A tryptophan on a helix of cytochrome b-c1 complex subunit 7 from Trichoplax was the landmark of this site, its broad indole ring surrounded by side chains from a 90-residue minibinder. Every structure and binding effect described here came from computation, and none from measurement.

Target sequence: MANKVVKGAEIARQLPLSRRIFAAVAEWWQNASGYRKYGLKREDLLNDEIPNIAEALRRLPEDEYMARQWRIKRALDCSLKNTYLPREEWTKVEDDKFYLKPYLDLVEKEKTERKSFDNQ

Starting binder: SPNVPSHEIADRVEQLSREILKAGIELIILVAKAEARGPEFSPEDKKEIKKKSRELIELLDEYFKYVSLPVITGALKILKQILLDFIENN

This is the structural model for those sequences.
């Protein structure tokens, strides 16, 4: 079966400006809406340099953190090869849980409690 | 507060994605109409295309603060360069 990723933004370079913009927007939208074809979960996309994300990741159980890192590495490999995963390896919708959210909520609650205390 | 931190960040990314898609489509239409008017962009079309390009670039830069994976951002980095090139050369 064909798993080839079409890199429209690169291919369209010689076209009229409107077509070049379209190709880039379409490729981006395909990847952003289709991140599961790379084996990613929604929260894998979040920038880990954001302080609250970084702290939540530090609190994540080691096995979950290592699984996240493996998903990201696998997605990078797919992207470099211009291919998707085999369909049975795509992230299923039911498996795409907000695994980081509980920790982000805790981090924010602690910050809010600290600010309230400091304002007394 | 109903403003959950991870929910706010994920919602912000989703909101930015919708804004980028909308601004991108609007720019595509604007440019396509300008292309249909003749072989060269008019000064008025150049001005409007540059304005909308700068607005889209601002959205892209905000998006890049929250999303860093190359598989997702790569096409937008190319888009940003296309827009910057137009602004510089027109």
């Amino acid at each position: 079966m064909a798993n080839k990723v079409v890199k429209g933004a690169e291919i369209a370079r010689q076209l009229p400006l409107s077509r070049r913009i379209f190709a880039a927007v379409a490729e981006w939208w395909q990847n952003a809406s289709g991140y599961r074809k790379y084996g990613l979960k929604r929260e894998d996309l979040l920038n880990d340099e954001i302080p609250n994300i970084a702290e939540a990741l530090r609190r994540l159980p080691e096995d979950e953190y290592m699984a996240r890192q493996w998903r990201i590495k696998r997605a990078l490999d797919c992207s470099l090869k211009n291919t998707y995963l085999p369909r049975e390896e795509w992230t299923k919708v039911e498996d795409d849980k907000f695994y980081l959210k509980p920790y982000l909520d805790l981090v924010e609650k602690e910050k809010t409690e600290r600010k309230s205390f400091d304002n007394q | 507060s109903p403003n959950v931190p991870s929910h706010e960040i994920a919602d912000r990314v989703e909101q930015l994605s919708r804004e980028i898609l909308k601004a991108g489509i609007e720019l595509i239409i604007l440019v396509a109409k300008a292309e249909a008017r003749g072989p060269e962009f008019s000064p008025e079309d150049k001005k409007e295309i540059k304005k909308k390009s700068r607005e889209l670039i601002e959205l892209l830069d905000e998006y890049f603060k929250y999303v860093s994976l190359p598989v997702i951002t790569g096409a937008l980095k190319i888009l940003k360069q296309i827009l910057l090139d137009f602004i510089e050369n027109n």

That tryptophan was target W28, contacted at the start by binder S17, I20, Y63, A75 and L76. The binder's first and third helices also covered target L17, I21 and their neighbors, while its N-terminal end reached toward target E108. Each mutant was made from the best design so far, the incumbent, and compared with it. All replacements are in the binder.

A75L changed a small residue in the third helix that lay against target A24, E27 and W28. With A75L, the binder was predicted to hold the target less firmly. Leucine reached the same residues, while binder I78 lost target A9. The larger side chain may have wedged the helices apart.

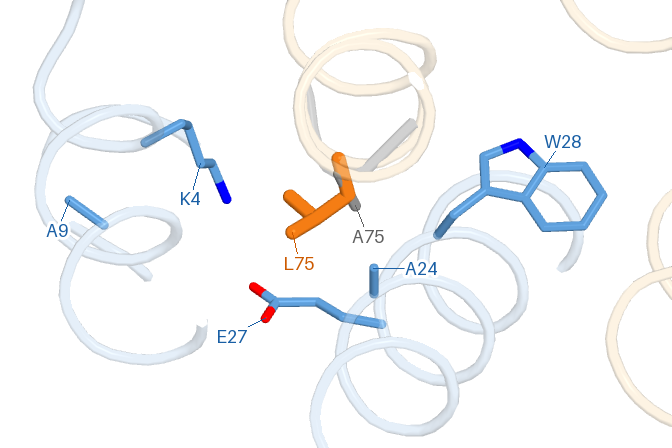
A75L with target K4, A9, A24, E27 and W28, showing the old side chain in gray, the new one in orange and the target in blue. Dashes in these pictures mark polar contacts in a single prediction; a bond that most other predictions lack is treated as absent in the text.

H7N replaced a first-helix histidine that only grazed target K101. The bottom line was improved predicted binding, and this mutant became the incumbent. Asparagine settled against target L104, D105 and E108 and hydrogen-bonded to D105, although binder I9 left target I53. A compact, neutral hydrogen-bond donor probably suited this acidic stretch.

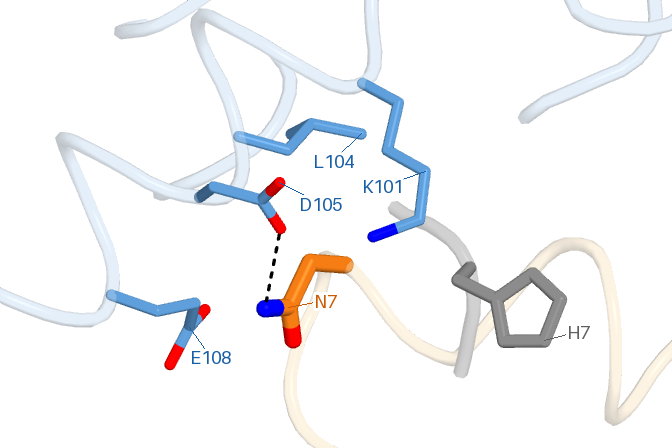
H7N with target K101, L104, D105 and E108, the old binder overlaid on the new pose.

F41V shortened a loop residue that rested on target L17. As I read the prediction, it was a non-event for binding, and the incumbent stayed. Valine made no lasting target contact, so the ring had apparently contributed little.

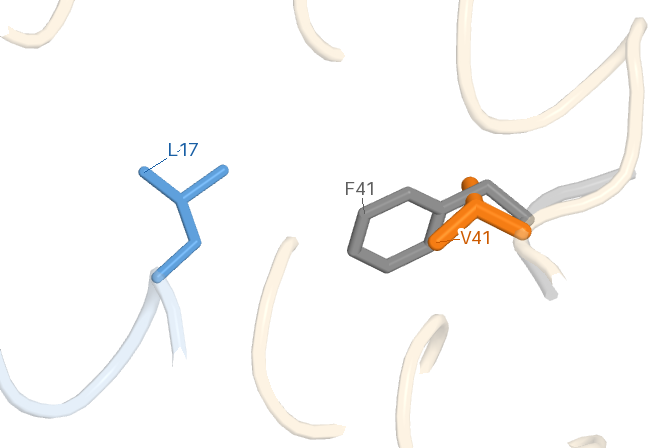
F41V with target L17.

S6H/V31T/V71L altered three contacts. Binder S6 had touched target N52 and hydrogen-bonded to E108, V31 had covered target L17 and S18, and V71 had met target Y38 and S79. The modelled binder held the target about as firmly, and the set was not kept. H6 made a backbone hydrogen bond to target K101 instead, T31 retained its partners, and L71 added target A75 and L76. Binder N7 traded its bond to target D105 for one to E43. Gains and losses may have cancelled.

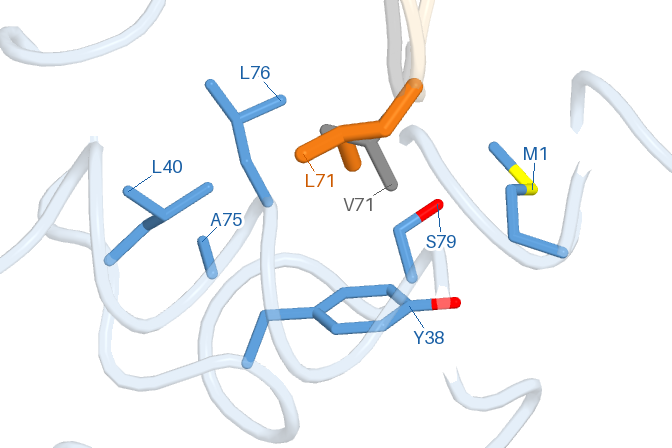
V71L with target M1, Y38, L40, A75, L76 and S79.

L27P/L69A/L79Y replaced three leucines: L27 in the first helix, against target I21; L69 in a loop, against target L40, L45 and I72; and L79 in the third helix, against target I21 and A24. The bottom line was much poorer predicted binding. P27 hardly reached I21, A69 kept only L45, and Y79 added target V25. A proline within a helix and the loss of nonpolar surface at 69 were both plausible causes.

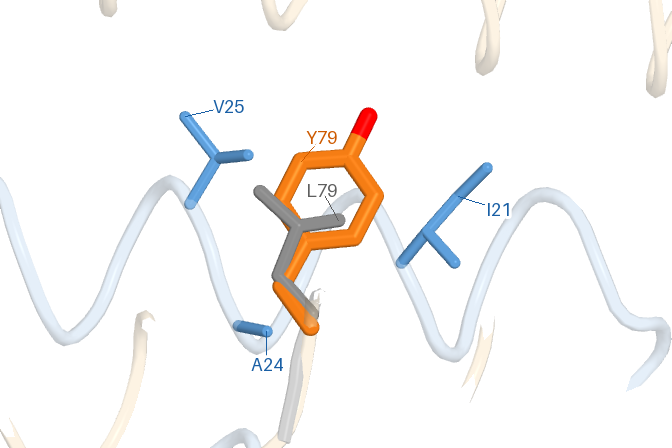
L79Y with target I21, A24 and V25.

N7Y put an aromatic ring in place of the asparagine that contacted target L104, D105 and E108. To my eye, the prediction was a loss for binding. Tyrosine lay on target F98 and K101 instead, and binder S6 lost its hydrogen bonds to E108. The ring seemed to dislodge a polar network that its new packing could not replace.

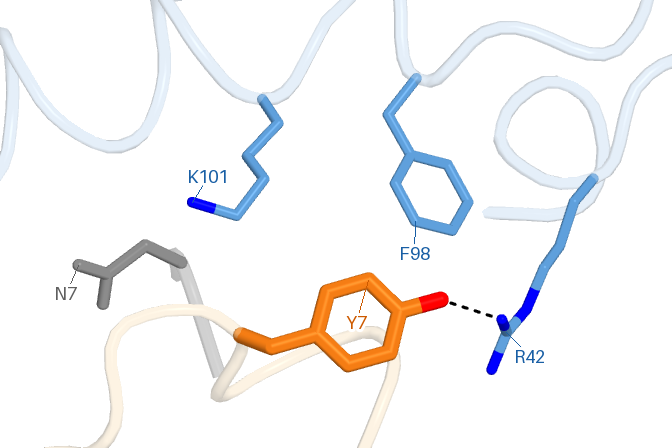
N7Y with target R42, F98 and K101, the old binder overlaid on the new pose.

N7D kept the shape of that asparagine but turned the amide bonded to target D105 into a carboxylate. With N7D, the computed hold on the target was far weaker. Aspartate only brushed target K101 and D105, and the bonds from binder S6 to target E108 vanished again. It had probably given up a needed donor while bringing negative charge near two acids.

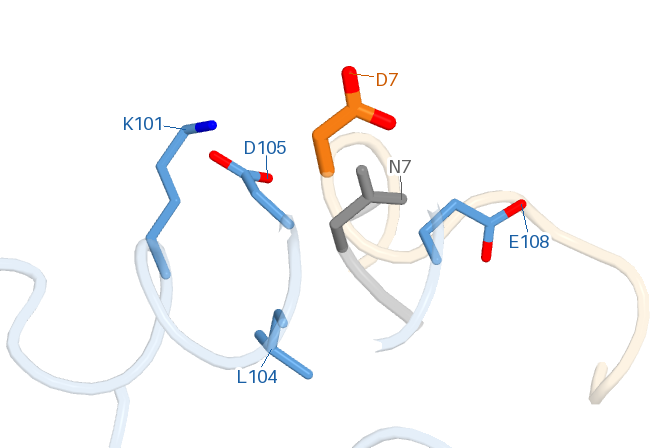
N7D with target K101, L104, D105 and E108.

I28L/E35V/L79Y changed I28, which lay on target I21 and F22; E35, which hydrogen-bonded to target S18 and the backbone of L17 and S18; and L79, beside target I21 and A24. The net result was poorer predicted binding. L28 added target S18 and Y79 added V25, but V35 had no stable contact. Glutamate is well suited to capping the start of a target helix, so its removal was a likely cost, though the tyrosine could share the blame.

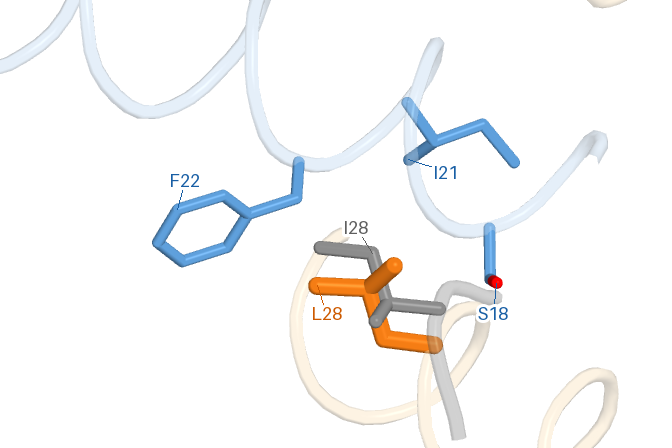
I28L with target S18, I21 and F22.

F41M offered a flexible side chain in place of the ring on target L17. I saw it as a non-event for predicted binding, and it was not carried forward. Methionine, like valine, found no steady partner, again suggesting that this loop contact was dispensable.

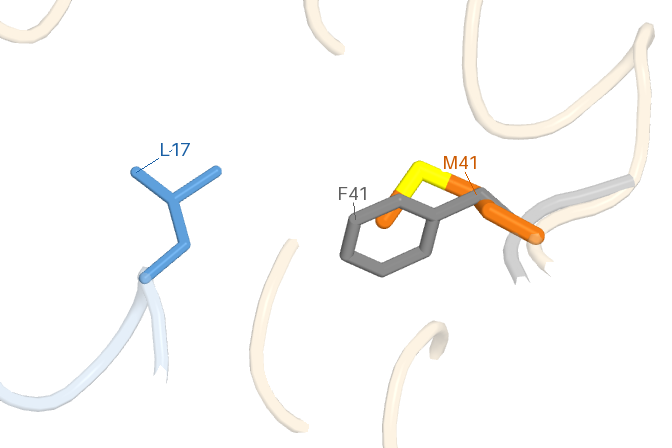
F41M with target L17.

N7I placed a branched hydrocarbon where asparagine had bonded to target D105. With N7I, the binder was expected to grip the target less firmly. Isoleucine contacted only target K101, and binder S6 once more let go of E108. As with tyrosine, extra nonpolar surface seemed a poor substitute for the amide.

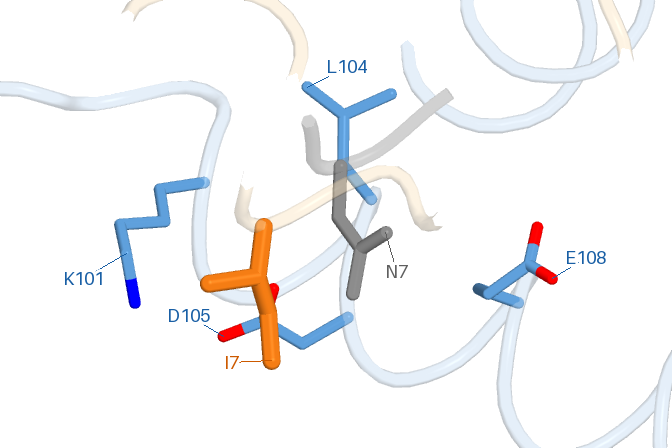
N7I with target K101, L104, D105 and E108.

P5N replaced the loop proline just ahead of the first helix, which leaned on target E108. The bottom line was poorer modelled binding. Asparagine merely skimmed target D105, and binder S6 and N7 lost their hydrogen bonds to E108 and D105. Proline's rigidity may have held those neighbors in position.

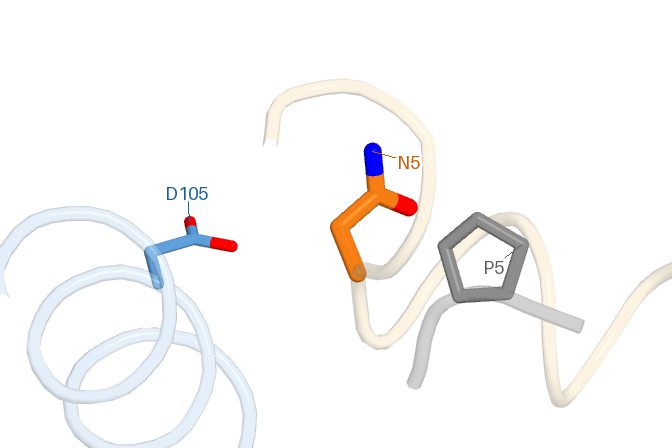
P5N with target D105, the old binder overlaid on the new pose.

E14P replaced a first-helix glutamate that formed a salt bridge with target R42. The way I see it, this was a heavy loss for predicted binding. Proline made no lasting contact, and binder N7 lost its bond to target D105. Besides removing the charge pair, proline lacks the backbone NH needed in mid-helix and probably distorted this segment.

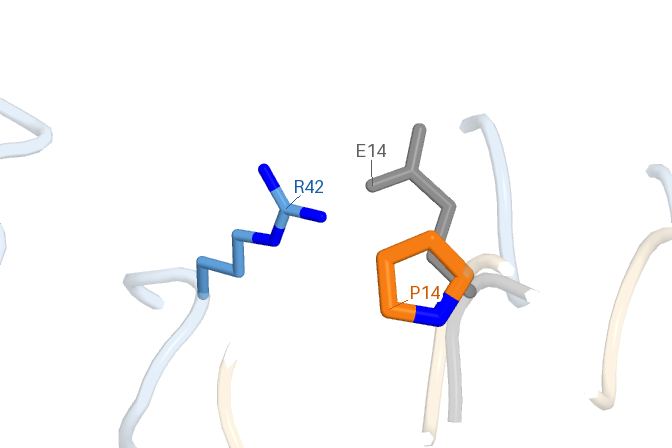
E14P with target R42.

P5A/E14D/V71A trimmed the proline on target E108, the glutamate paired with target R42 and the valine on target Y38 and S79. The mutant was predicted to hold the target less firmly. D14 preserved the salt bridge, but A71 lost S79, A5 only grazed target F98, and binder S6 lost its bonds to E108. This echoed P5N, although no single replacement could be blamed.

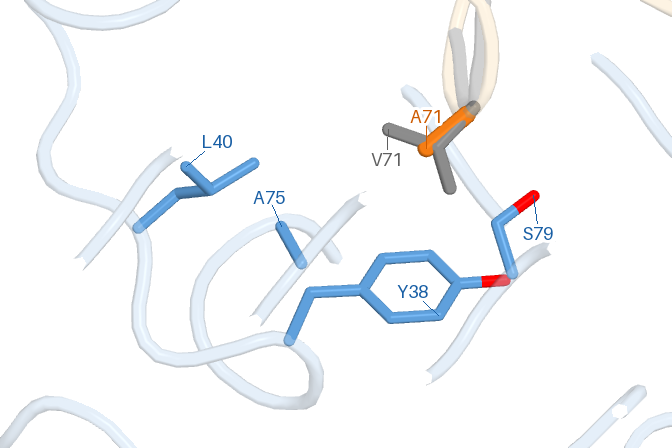
V71A with target Y38, L40, A75 and S79.

N7F/V31N/I72W changed the asparagine bonded to target D105, the valine on target L17 and S18, and the third-helix isoleucine on target N31, A32 and L45. The upshot was far poorer computed binding. F7 kept only target E108, and the binder's new N31 retained L17 and S18. W72 reached target Y35 and L40 but left target N31. Losing the amide at 7 had been costly before, and a polar residue at 31 or crowding at 72 may have added to it.

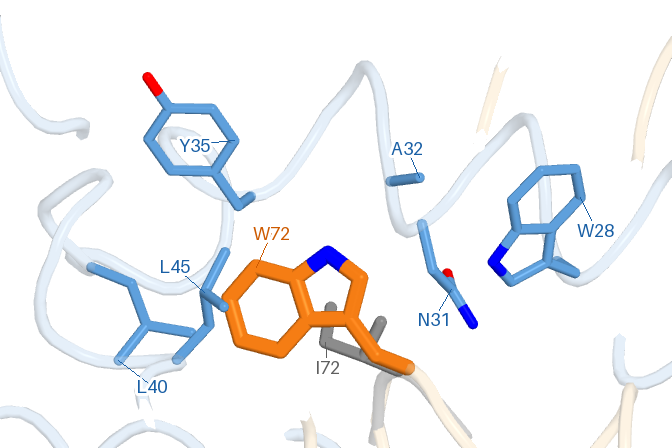
I72W with target W28, N31, A32, Y35, L40 and L45.

A10P/G74K/A75G changed A10, which lightly touched target R42 and L46; G74, which had no regular target contact; and A75, against target A24, E27 and W28. I read the prediction as a gain for binding, and this mutant became the incumbent. P10 packed against target L46, K74 brushed E27, and G75 kept only faint contact with the alanine's partners. Proline is tolerated better near the start of a helix, lysine may have complemented E27, and glycine may have eased a tight spot. The credit belonged to the set, since none was tried alone.

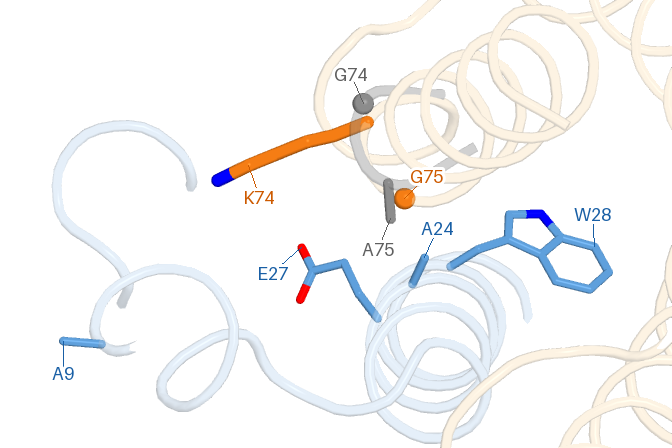
A75G and G74K with target A9, A24, E27 and W28.

L76R put a charged side chain in place of a third-helix leucine lying on target W28. With L76R, the modelled binder held the target less firmly. Arginine found no stable contact, and the hydrogen bonds from binder Y63 to W28 and from the V71 backbone to target N31 disappeared. The indole apparently needed a nonpolar neighbor here.

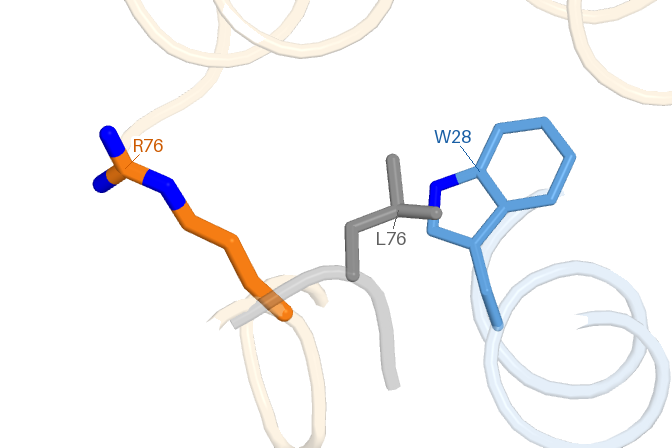
L76R with target W28.

The best design overall carried H7N/A10P/G74K/A75G. It was predicted to bind far better than the start, with a confidently modelled interface.

Final binder: SPNVPSNEIPDRVEQLSREILKAGIELIILVAKAEARGPEFSPEDKKEIKKKSRELIELLDEYFKYVSLPVITKGLKILKQILLDFIENN

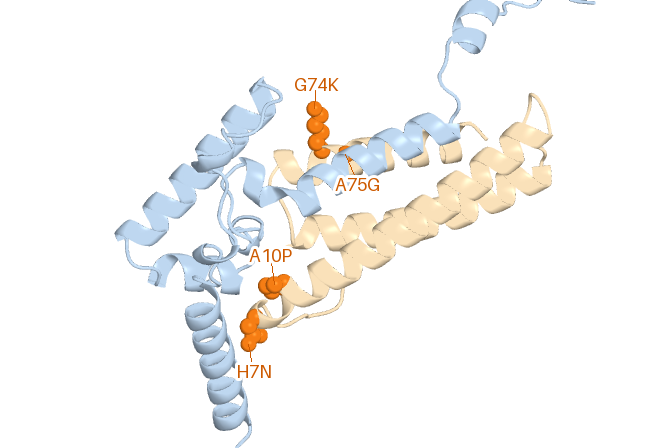
The final complex, with the target in pale blue, the binder in pale orange and side chains that differ from the start as orange spheres.

For this target, the predictions favor a nonpolar core bordered by well-placed polar contacts. Target W28 was enclosed by binder S17, I20, Y63 and L76, with leucine preferred over arginine at 76 and a small residue at 75. Nonpolar side chains at binder 27, 28, 31, 79 and 86 covered target L17, I21 and F22, while those at 69, 71 and 72 met the region around target Y38 and L45, though none of these was varied alone. Binder 41 tolerated other nonpolar residues.

At the edges, the models favor asparagine at binder 7 for target D105, supported by P5 and by S6 bonding to target E108. They also favor keeping an acid at 14 for target R42 and, less certainly, glutamate at 35 for the backbone of target L17 and S18. They argue against acidic, aromatic or branched nonpolar residues at 7, bulk at 75, arginine at 76 and proline deep within the first helix.